# Swapping side chains on a nanobody against an eL8-family protein

The starting design was a 119-residue nanobody set against a ribosomal protein eL8/eL30/eS12/Gadd45 domain-containing protein from Oscillospiraceae.

Target: MNNDRLLNFLGICKRAGMLLSGAETVTKAVNEGKAQLVLYAADVSENSLKGVLKAADANHVTAKRITHSKEELSFALGKHCGIVCTTDPGFAKKMIELTN

Starting design: EVQLVESGGGVVQPGGSLRLSCAASGFTVGDYAMSWVRQAPGKGPEWVSWIWVEDDFTFYADSVKGRFTISRDNSKNTLYLQMNSLRPEDTALYYCATDEGGRVLIWSSSQGTLVTVSS

Computed backbone of the complex, before any changes:
């Protein structure tokens, strides 16, 4: 299933060192022009999202809500998080494919 | 019984090439993301190459990008690692594994295959 495939891929991306997590870290990567794609969990609060989404819009970076909860994402990544990004274009392309 | 058995290692000079094989039994390699992992003497494991489940999307650690190519042949249930432009720092024990969410579900059933790069 695509949802299971996405969480699986995100864990692999973390192992590969190509995944950044956390609102502050992701916002910094977006503003520095390094973030290729932002993903965020379905139930992340608007307050947590507003800074990241504003930065993504200003820098023309795609930010996409995934169907997984913050709990599901945190479990798959082994740490508390609801917002991630990748700095690698190849990983970003696969992540987009797996969100559809 | 599930098994992963590596072969193809050996001694080569810097700049040389080797092709490693990983024969799987008891499961289908196409059903899992697969990886090659290496361990140099006295060091921890390093994941160097991945191939995605269901398709041939591949990706590599920076240390091997452009030199190593992972592939699989579903008809032989076998994973491969083509290693070109080998360097002394590639010297390691190489083994294959499944990779699910960054976790290994099925490890090598052998001691891996040794690659030694030296003049």
């Amino acid at each position: 299933m695509n949802n299971d495939r996405l969480l699986n891929f995100l864990g692999i991306c973390k192992r590969a060192g190509m995944l950044l997590s956390g609102a502050e870290t992701v916002t910094k990567a977006v503003n520095e022009g390094k973030a290729q794609l932002v993903l965020y969990a379905a139930d992340v609060s608007e307050n947590s999202l507003k800074g990241v989404l504003k930065a993504a819009d200003a820098n023309h970076v795609t930010a996409k809500r995934i169907t997984h909860s913050k709990e599901e994402l945190s479990f798959a990544l082994g740490k508390h998080c609801g917002i991630v990004c990748t700095t690698d274009p190849g990983f970003a392309k696969k992540m987009i494919e797996l969100t559809n | 019984e599930v098994q992963l058995v590596e072969s193809g290692g050996g001694v080569v000079q810097p700049g040389g090439s080797l092709r490693l094989s990983c024969a799987a039994s008891g499961f289908t390699v196409g059903d899992y993301a697969m990886s090659w992992v290496r361990q140099a003497p006295g060091k921890g494991p390093e994941w160097v190459s991945w191939i995605w489940v269901e398709d041939d999307f591949t990706f590599y650690a920076d240390s091997v990008k452009g030199r190593f190519t992972i592939s699989r042949d579903n008809s032989k249930n076998t994973l491969y690692l083509q290693m070109n432009s080998l360097r002394p720092e590639d010297t390691a024990l190489y083994y294959c594994a499944t990779d699910e969410g960054g976790r290994v579900l099925i490890w090598s059933s052998s001691q891996g295959t040794l690659v030694t790069v030296s003049s």

All structures and binding effects here were computed, and none was measured. Residues are numbered sequentially along each chain, without an antibody numbering scheme.

The nanobody sat against the target's helices. Its Trp52 lay among target Arg5, Asn8, Phe9, Ile12, Lys94 and Leu98, while its Trp47, Trp50, Phe57 and Phe59 extended the aromatic contact to target Arg15, Ala16, Gly90 and Phe91. Binder Glu54 formed a salt bridge with target Arg5. Each variant made swaps in the working design, meaning the best nanobody so far, and was ranked against it.

1. Tryptophan 52 to arginine ranked far worse. The model could no longer place the binder with confidence. The broad ring had covered target Phe9, Ile12 and Leu98, and arginine probably lost that hydrophobic fit while bringing positive charge near target Arg5 and Lys94.

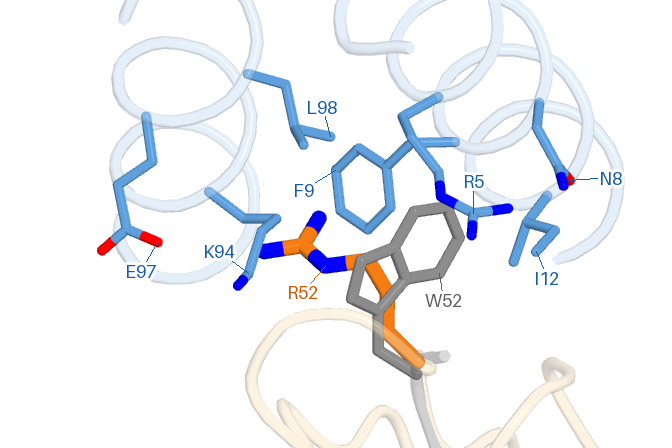
Tryptophan 52 (old side chain, gray) to arginine (new, orange), overlaid on the earlier pose, with target residues in blue, including Arg5, Phe9, Ile12 and Lys94. These views use one predicted model apiece and draw its polar contacts as dashes; the text goes by what most predictions agree on, which may be fewer bonds.

2. Glutamate 54 to aspartate, glutamate 100 to glycine and valine 104 to proline together ranked better and became the working design. Position 54 moved its salt bridge from target Arg5 to Lys94. Where Glu100 had only grazed target Asn8, Gly100 made a backbone hydrogen bond to it. Position 104 had no lasting contact either way. Binder Asp99 gained a salt bridge with target Arg15, while binder Gly101 and Gly102 lost their respective backbone bonds to target Asn8 and Arg15. The rearranged polar contacts may explain the gain, but no single swap can take the credit.

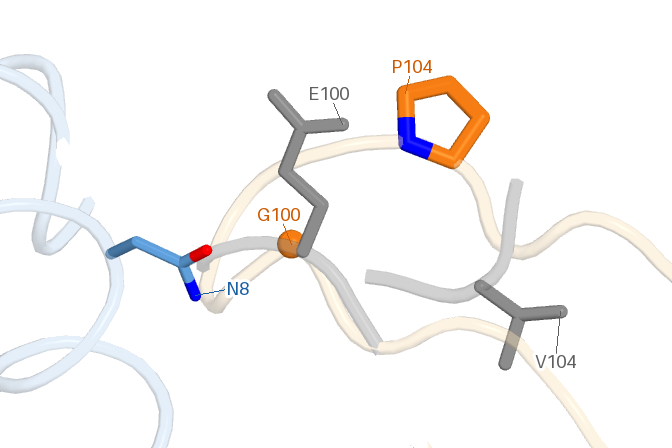
Glutamate 100 to glycine and valine 104 to proline, with target Asn8.

3. Valine 53 to leucine, glycine 101 to asparagine and proline 104 back to valine gave a much lower predicted affinity. In the working design, Val53 rested against target Arg5 and Gly101 had a backbone hydrogen bond to target Arg15. The variant had no reliable placement, leaving each swap's role unclear.

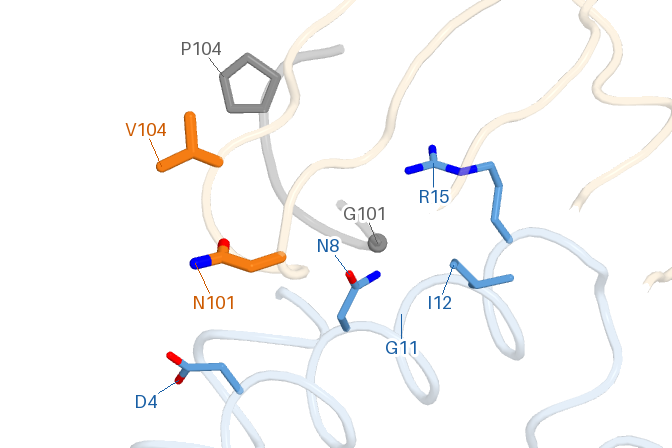
Glycine 101 to asparagine and proline 104 to valine, overlaid on the earlier pose near target Asn8, Gly11, Ile12 and Arg15.

4. Phenylalanine 59 to leucine ranked far lower. The ring had reached target Ala16, Met18, Asp88 and Phe91, and without it the binding pose was uncertain. Leucine is also hydrophobic, so this patch seems to need the size or flat face of a ring.

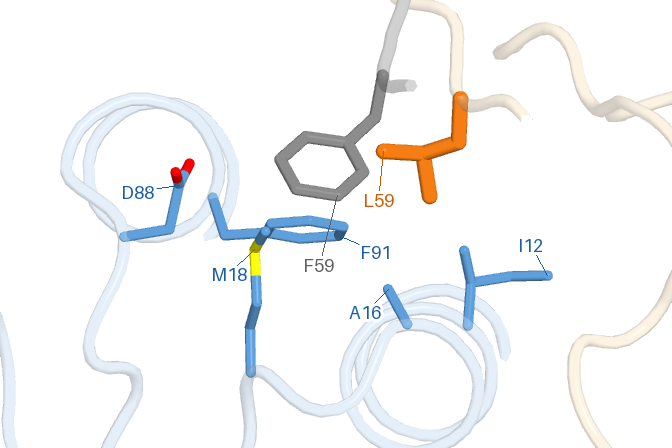
Phenylalanine 59 to leucine, with target Ala16, Met18, Asp88 and Phe91.

5. Valine 29 to isoleucine plus valine 53 to isoleucine ranked higher, and both swaps were kept. Position 29 made no consistent target contact before or after, and position 53 still leaned on target Arg5. An extra carbon might improve the fit there or within the nanobody, but the contacts do not show why.

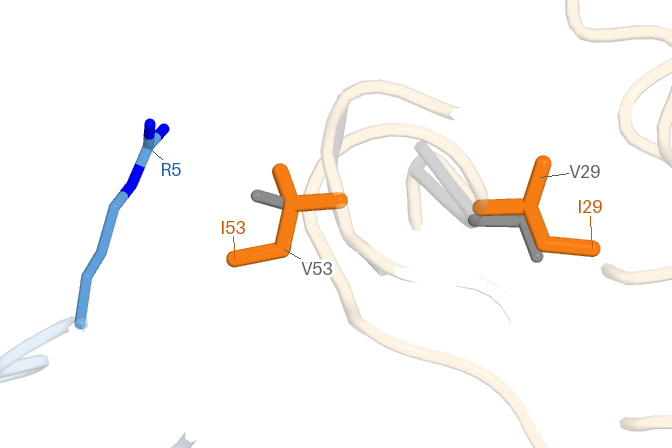
Valines 29 and 53 to isoleucine, with target Arg5.

6. Glycine 101 to asparagine, on its own, ranked far worse. The backbone bond to target Arg15 gave way to a hydrogen bond with the backbone of target Asn2 and contact with target Asn8. Meanwhile, binder Trp52 lost target Leu98, and binder Ile53 lost target Arg5. Making room for the side chain apparently shifted the binder, costing more than the new bond returned.

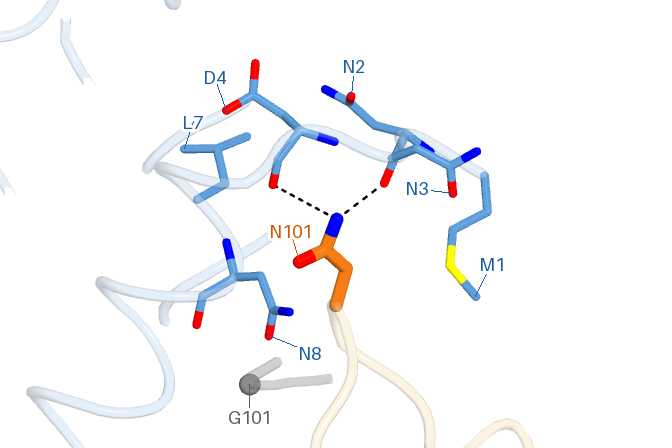
Glycine 101 to asparagine, with the old binder overlaid on the new pose near target Asn2, Asp4, Leu7 and Asn8.

7. With isoleucine 106 to glutamate, predicted affinity was higher, and the swap joined the working design. Isoleucine had no stable partner on the target, whereas glutamate formed a salt bridge with target Arg15, the likely source of the gain. Binder Asp99 also settled against that arginine and binder Arg103 against target Leu7, although binder Asp54 now sat near the like charge of target Glu97.

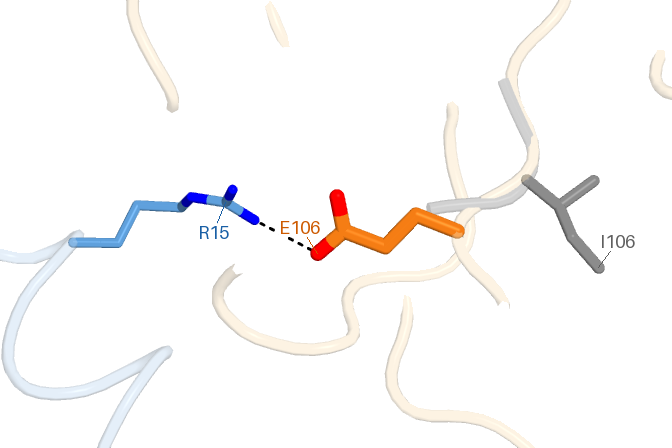
Isoleucine 106 to glutamate, with the old binder overlaid on the new pose beside target Arg15.

8. Glycine 101 to phenylalanine ranked far lower. Glycine had been skimming target Asn8, Gly11, Ile12, Arg15 and Ala76, and the variant found no convincing pose. There was probably no room for a ring so close to the helix.

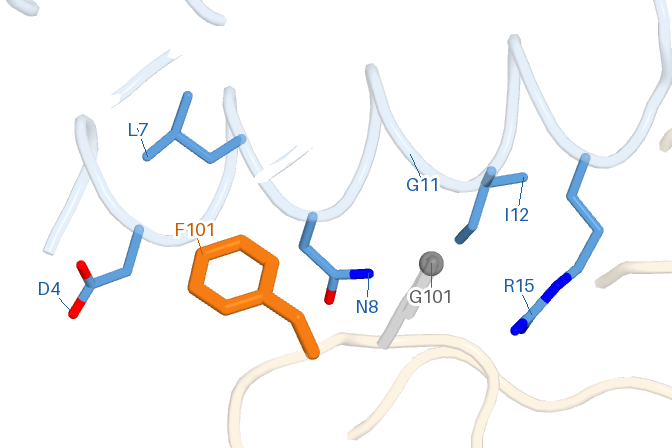
Glycine 101 to phenylalanine, overlaid on the earlier pose near target Asn8, Gly11, Ile12 and Arg15.

9. Pairing phenylalanine 57 to tyrosine with phenylalanine 59 to leucine ranked far worse. Binder Phe57 had covered target Phe9, Gly90, Phe91 and Lys94, next to the patch held by binder Phe59, and the new complex could not be modelled reliably. The leucine swap had already done comparable harm alone, so the tyrosine's effect remains unknown.

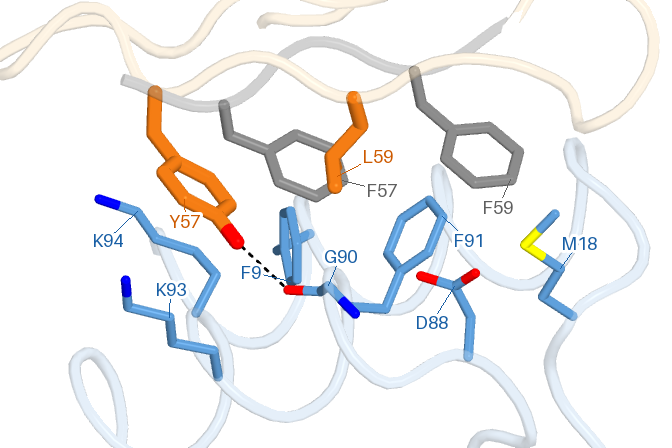
Phenylalanine 57 to tyrosine and phenylalanine 59 to leucine, with target Phe9, Met18, Gly90, Phe91 and Lys94.

10. Aspartate 54 to tyrosine with glycine 100 to asparagine left predicted affinity much lower. The old residues had supplied a salt bridge to target Lys94 and a backbone bond to target Asn8, and the variant's placement was uncertain. Lost charge, added bulk or both could be responsible.

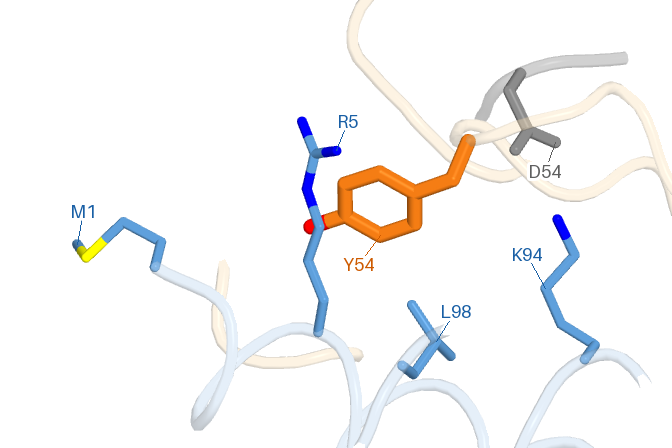
Aspartate 54 to tyrosine, overlaid on the earlier pose near target Met1, Arg5, Lys94 and Leu98.

11. A variant combining glycine 30 to serine, isoleucine 53 to leucine and glutamate 106 to leucine ranked far lower. Position 30 still had no regular target contact, Leu53 only brushed target Arg5, and Leu106 gave up the salt bridge to target Arg15. Binder Asp56 also lost a salt bridge with target Lys94, and binder Arg103 left target Leu7. Several of these losses may have added up.

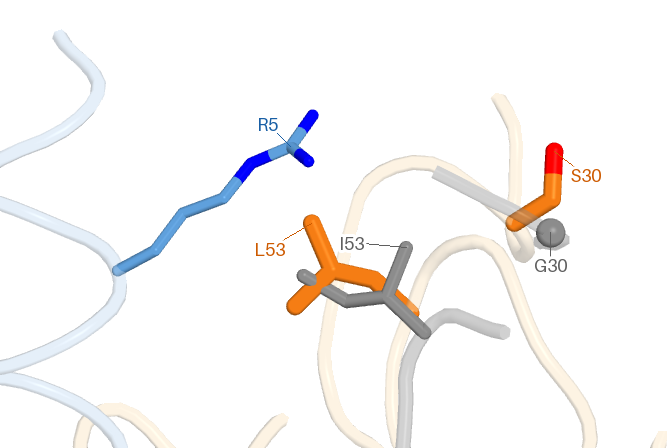
Isoleucine 53 to leucine and glycine 30 to serine, with target Arg5.

12. Glycine 101 to asparagine, this time in the design carrying Glu106, ranked far worse. Glycine's light contact with the helix around target Gly11 gave way to no dependable pose. Together with the earlier asparagine and phenylalanine results, this suggests that position 101 needs glycine's small size or backbone freedom.

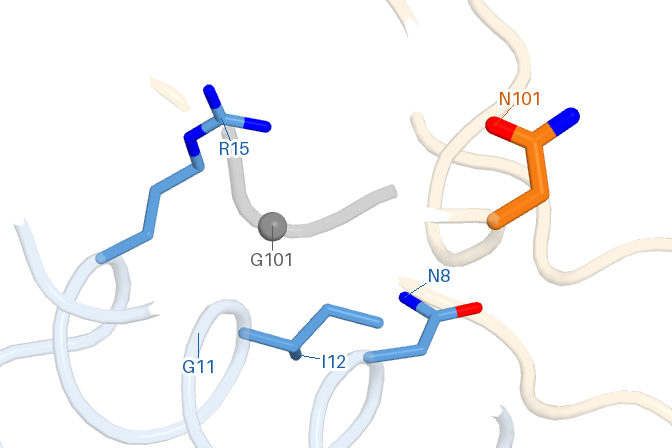
Glycine 101 to asparagine, overlaid on the earlier pose beside target Asn8, Gly11, Ile12 and Arg15.

13. For aspartate 54 to serine, predicted affinity was much lower. Aspartate had paired with target Lys94, while serine held no persistent contact. The salt bridge appears to have been worth more than any relief from repulsion by target Glu97.

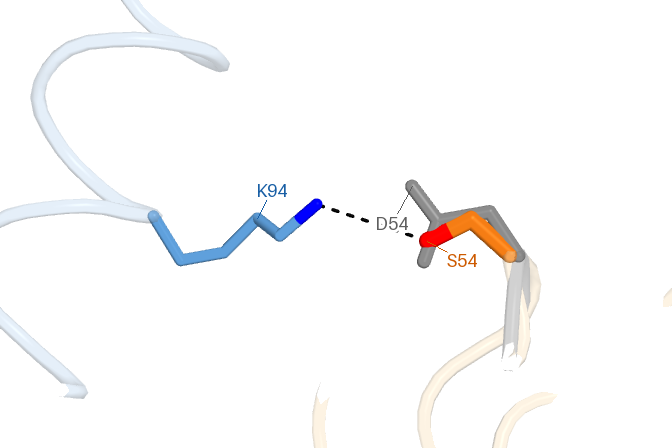
Aspartate 54 to serine, with target Lys94.

14. Aspartate 56 to serine ranked worse. This aspartate had also bridged to target Lys94 near target Glu97. Serine scarcely reached the lysine, and binder Trp52 lost contact with target Leu98. Both acids seem useful, though removing this one cost less.

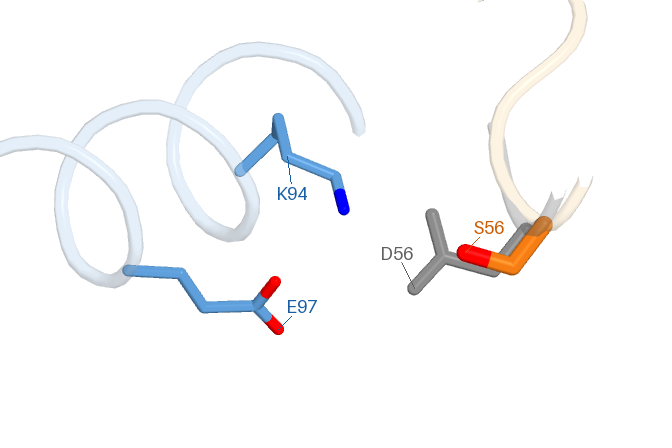
Aspartate 56 to serine, with target Lys94 and Glu97.

15. Aspartate 54 to glycine, glycine 100 to leucine and glutamate 106 to aspartate together ranked far lower. These positions had held target Lys94, Asn8 and Arg15 respectively, and no trustworthy pose emerged after the swaps. Losing the acid at 54 might be enough to explain the drop, so the other swaps cannot be judged.

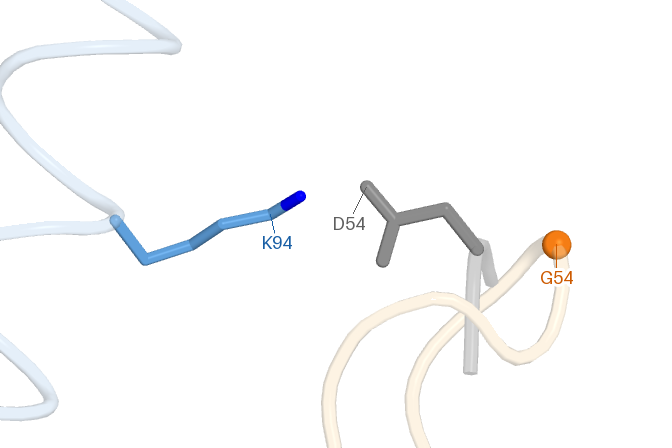
Aspartate 54 to glycine, with target Lys94.

16. Isoleucine 29 to valine, arginine 103 to histidine and glutamate 106 to isoleucine ranked lower. Position 29 remained without a steady partner, and position 103 traded target Leu7 and Asn8 for target Phe75. Target Arg15 lost its salt bridge to position 106 and its close packing with binder Asp99. Undoing the earlier glutamate gain plausibly explains at least part of the decline.

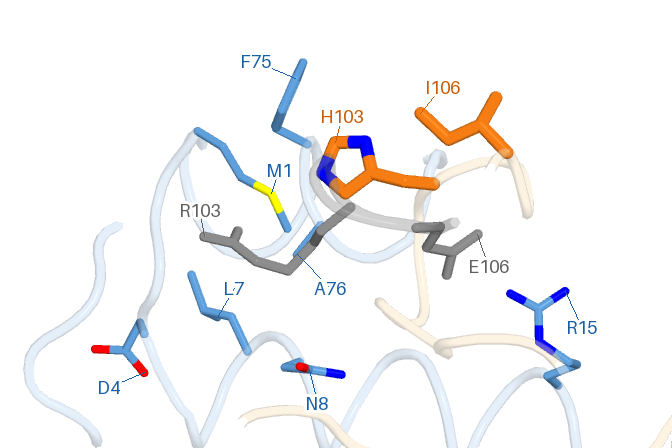
Arginine 103 to histidine and glutamate 106 to isoleucine, with target Leu7, Asn8, Arg15 and Phe75.

The best design overall was variant 7, which carried Ile29, Ile53, Asp54, Gly100, Pro104 and Glu106. It ranked far better than the start, and its interface was predicted with confidence.

Final design: EVQLVESGGGVVQPGGSLRLSCAASGFTIGDYAMSWVRQAPGKGPEWVSWIWIDDDFTFYADSVKGRFTISRDNSKNTLYLQMNSLRPEDTALYYCATDGGGRPLEWSSSQGTLVTVSS

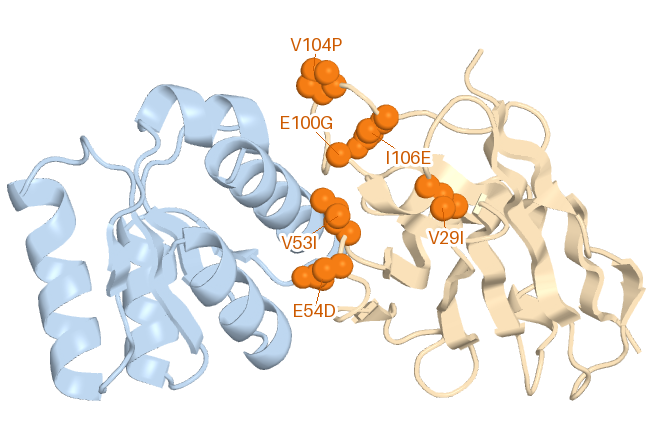
The final complex, with the target pale blue, the binder pale orange and side chains that differ from the start as orange spheres.

Against this target, the predictions favor an aromatic core flanked by acids. Binder Trp52 covers the patch around target Phe9, Ile12 and Leu98, and binder Phe59 covers target Ala16, Met18 and Phe91. The binder's Trp47, Trp50 and Phe57 complete that surface, though none was tested alone. Aspartates at binder positions 54 and 56 suit target Lys94 despite the nearby target Glu97, while binder Glu106 joins Asp99 in pairing with target Arg15.

Where the binder's loop runs along the target helix, the predictions favor glycine at 101. Binder Gly100 and Ile53 have weaker support, since each arrived with other swaps. The changes to avoid are arginine at 52, leucine in place of the ring at 59, added bulk at 101, and loss of the negative charge at 54, 56 or 106.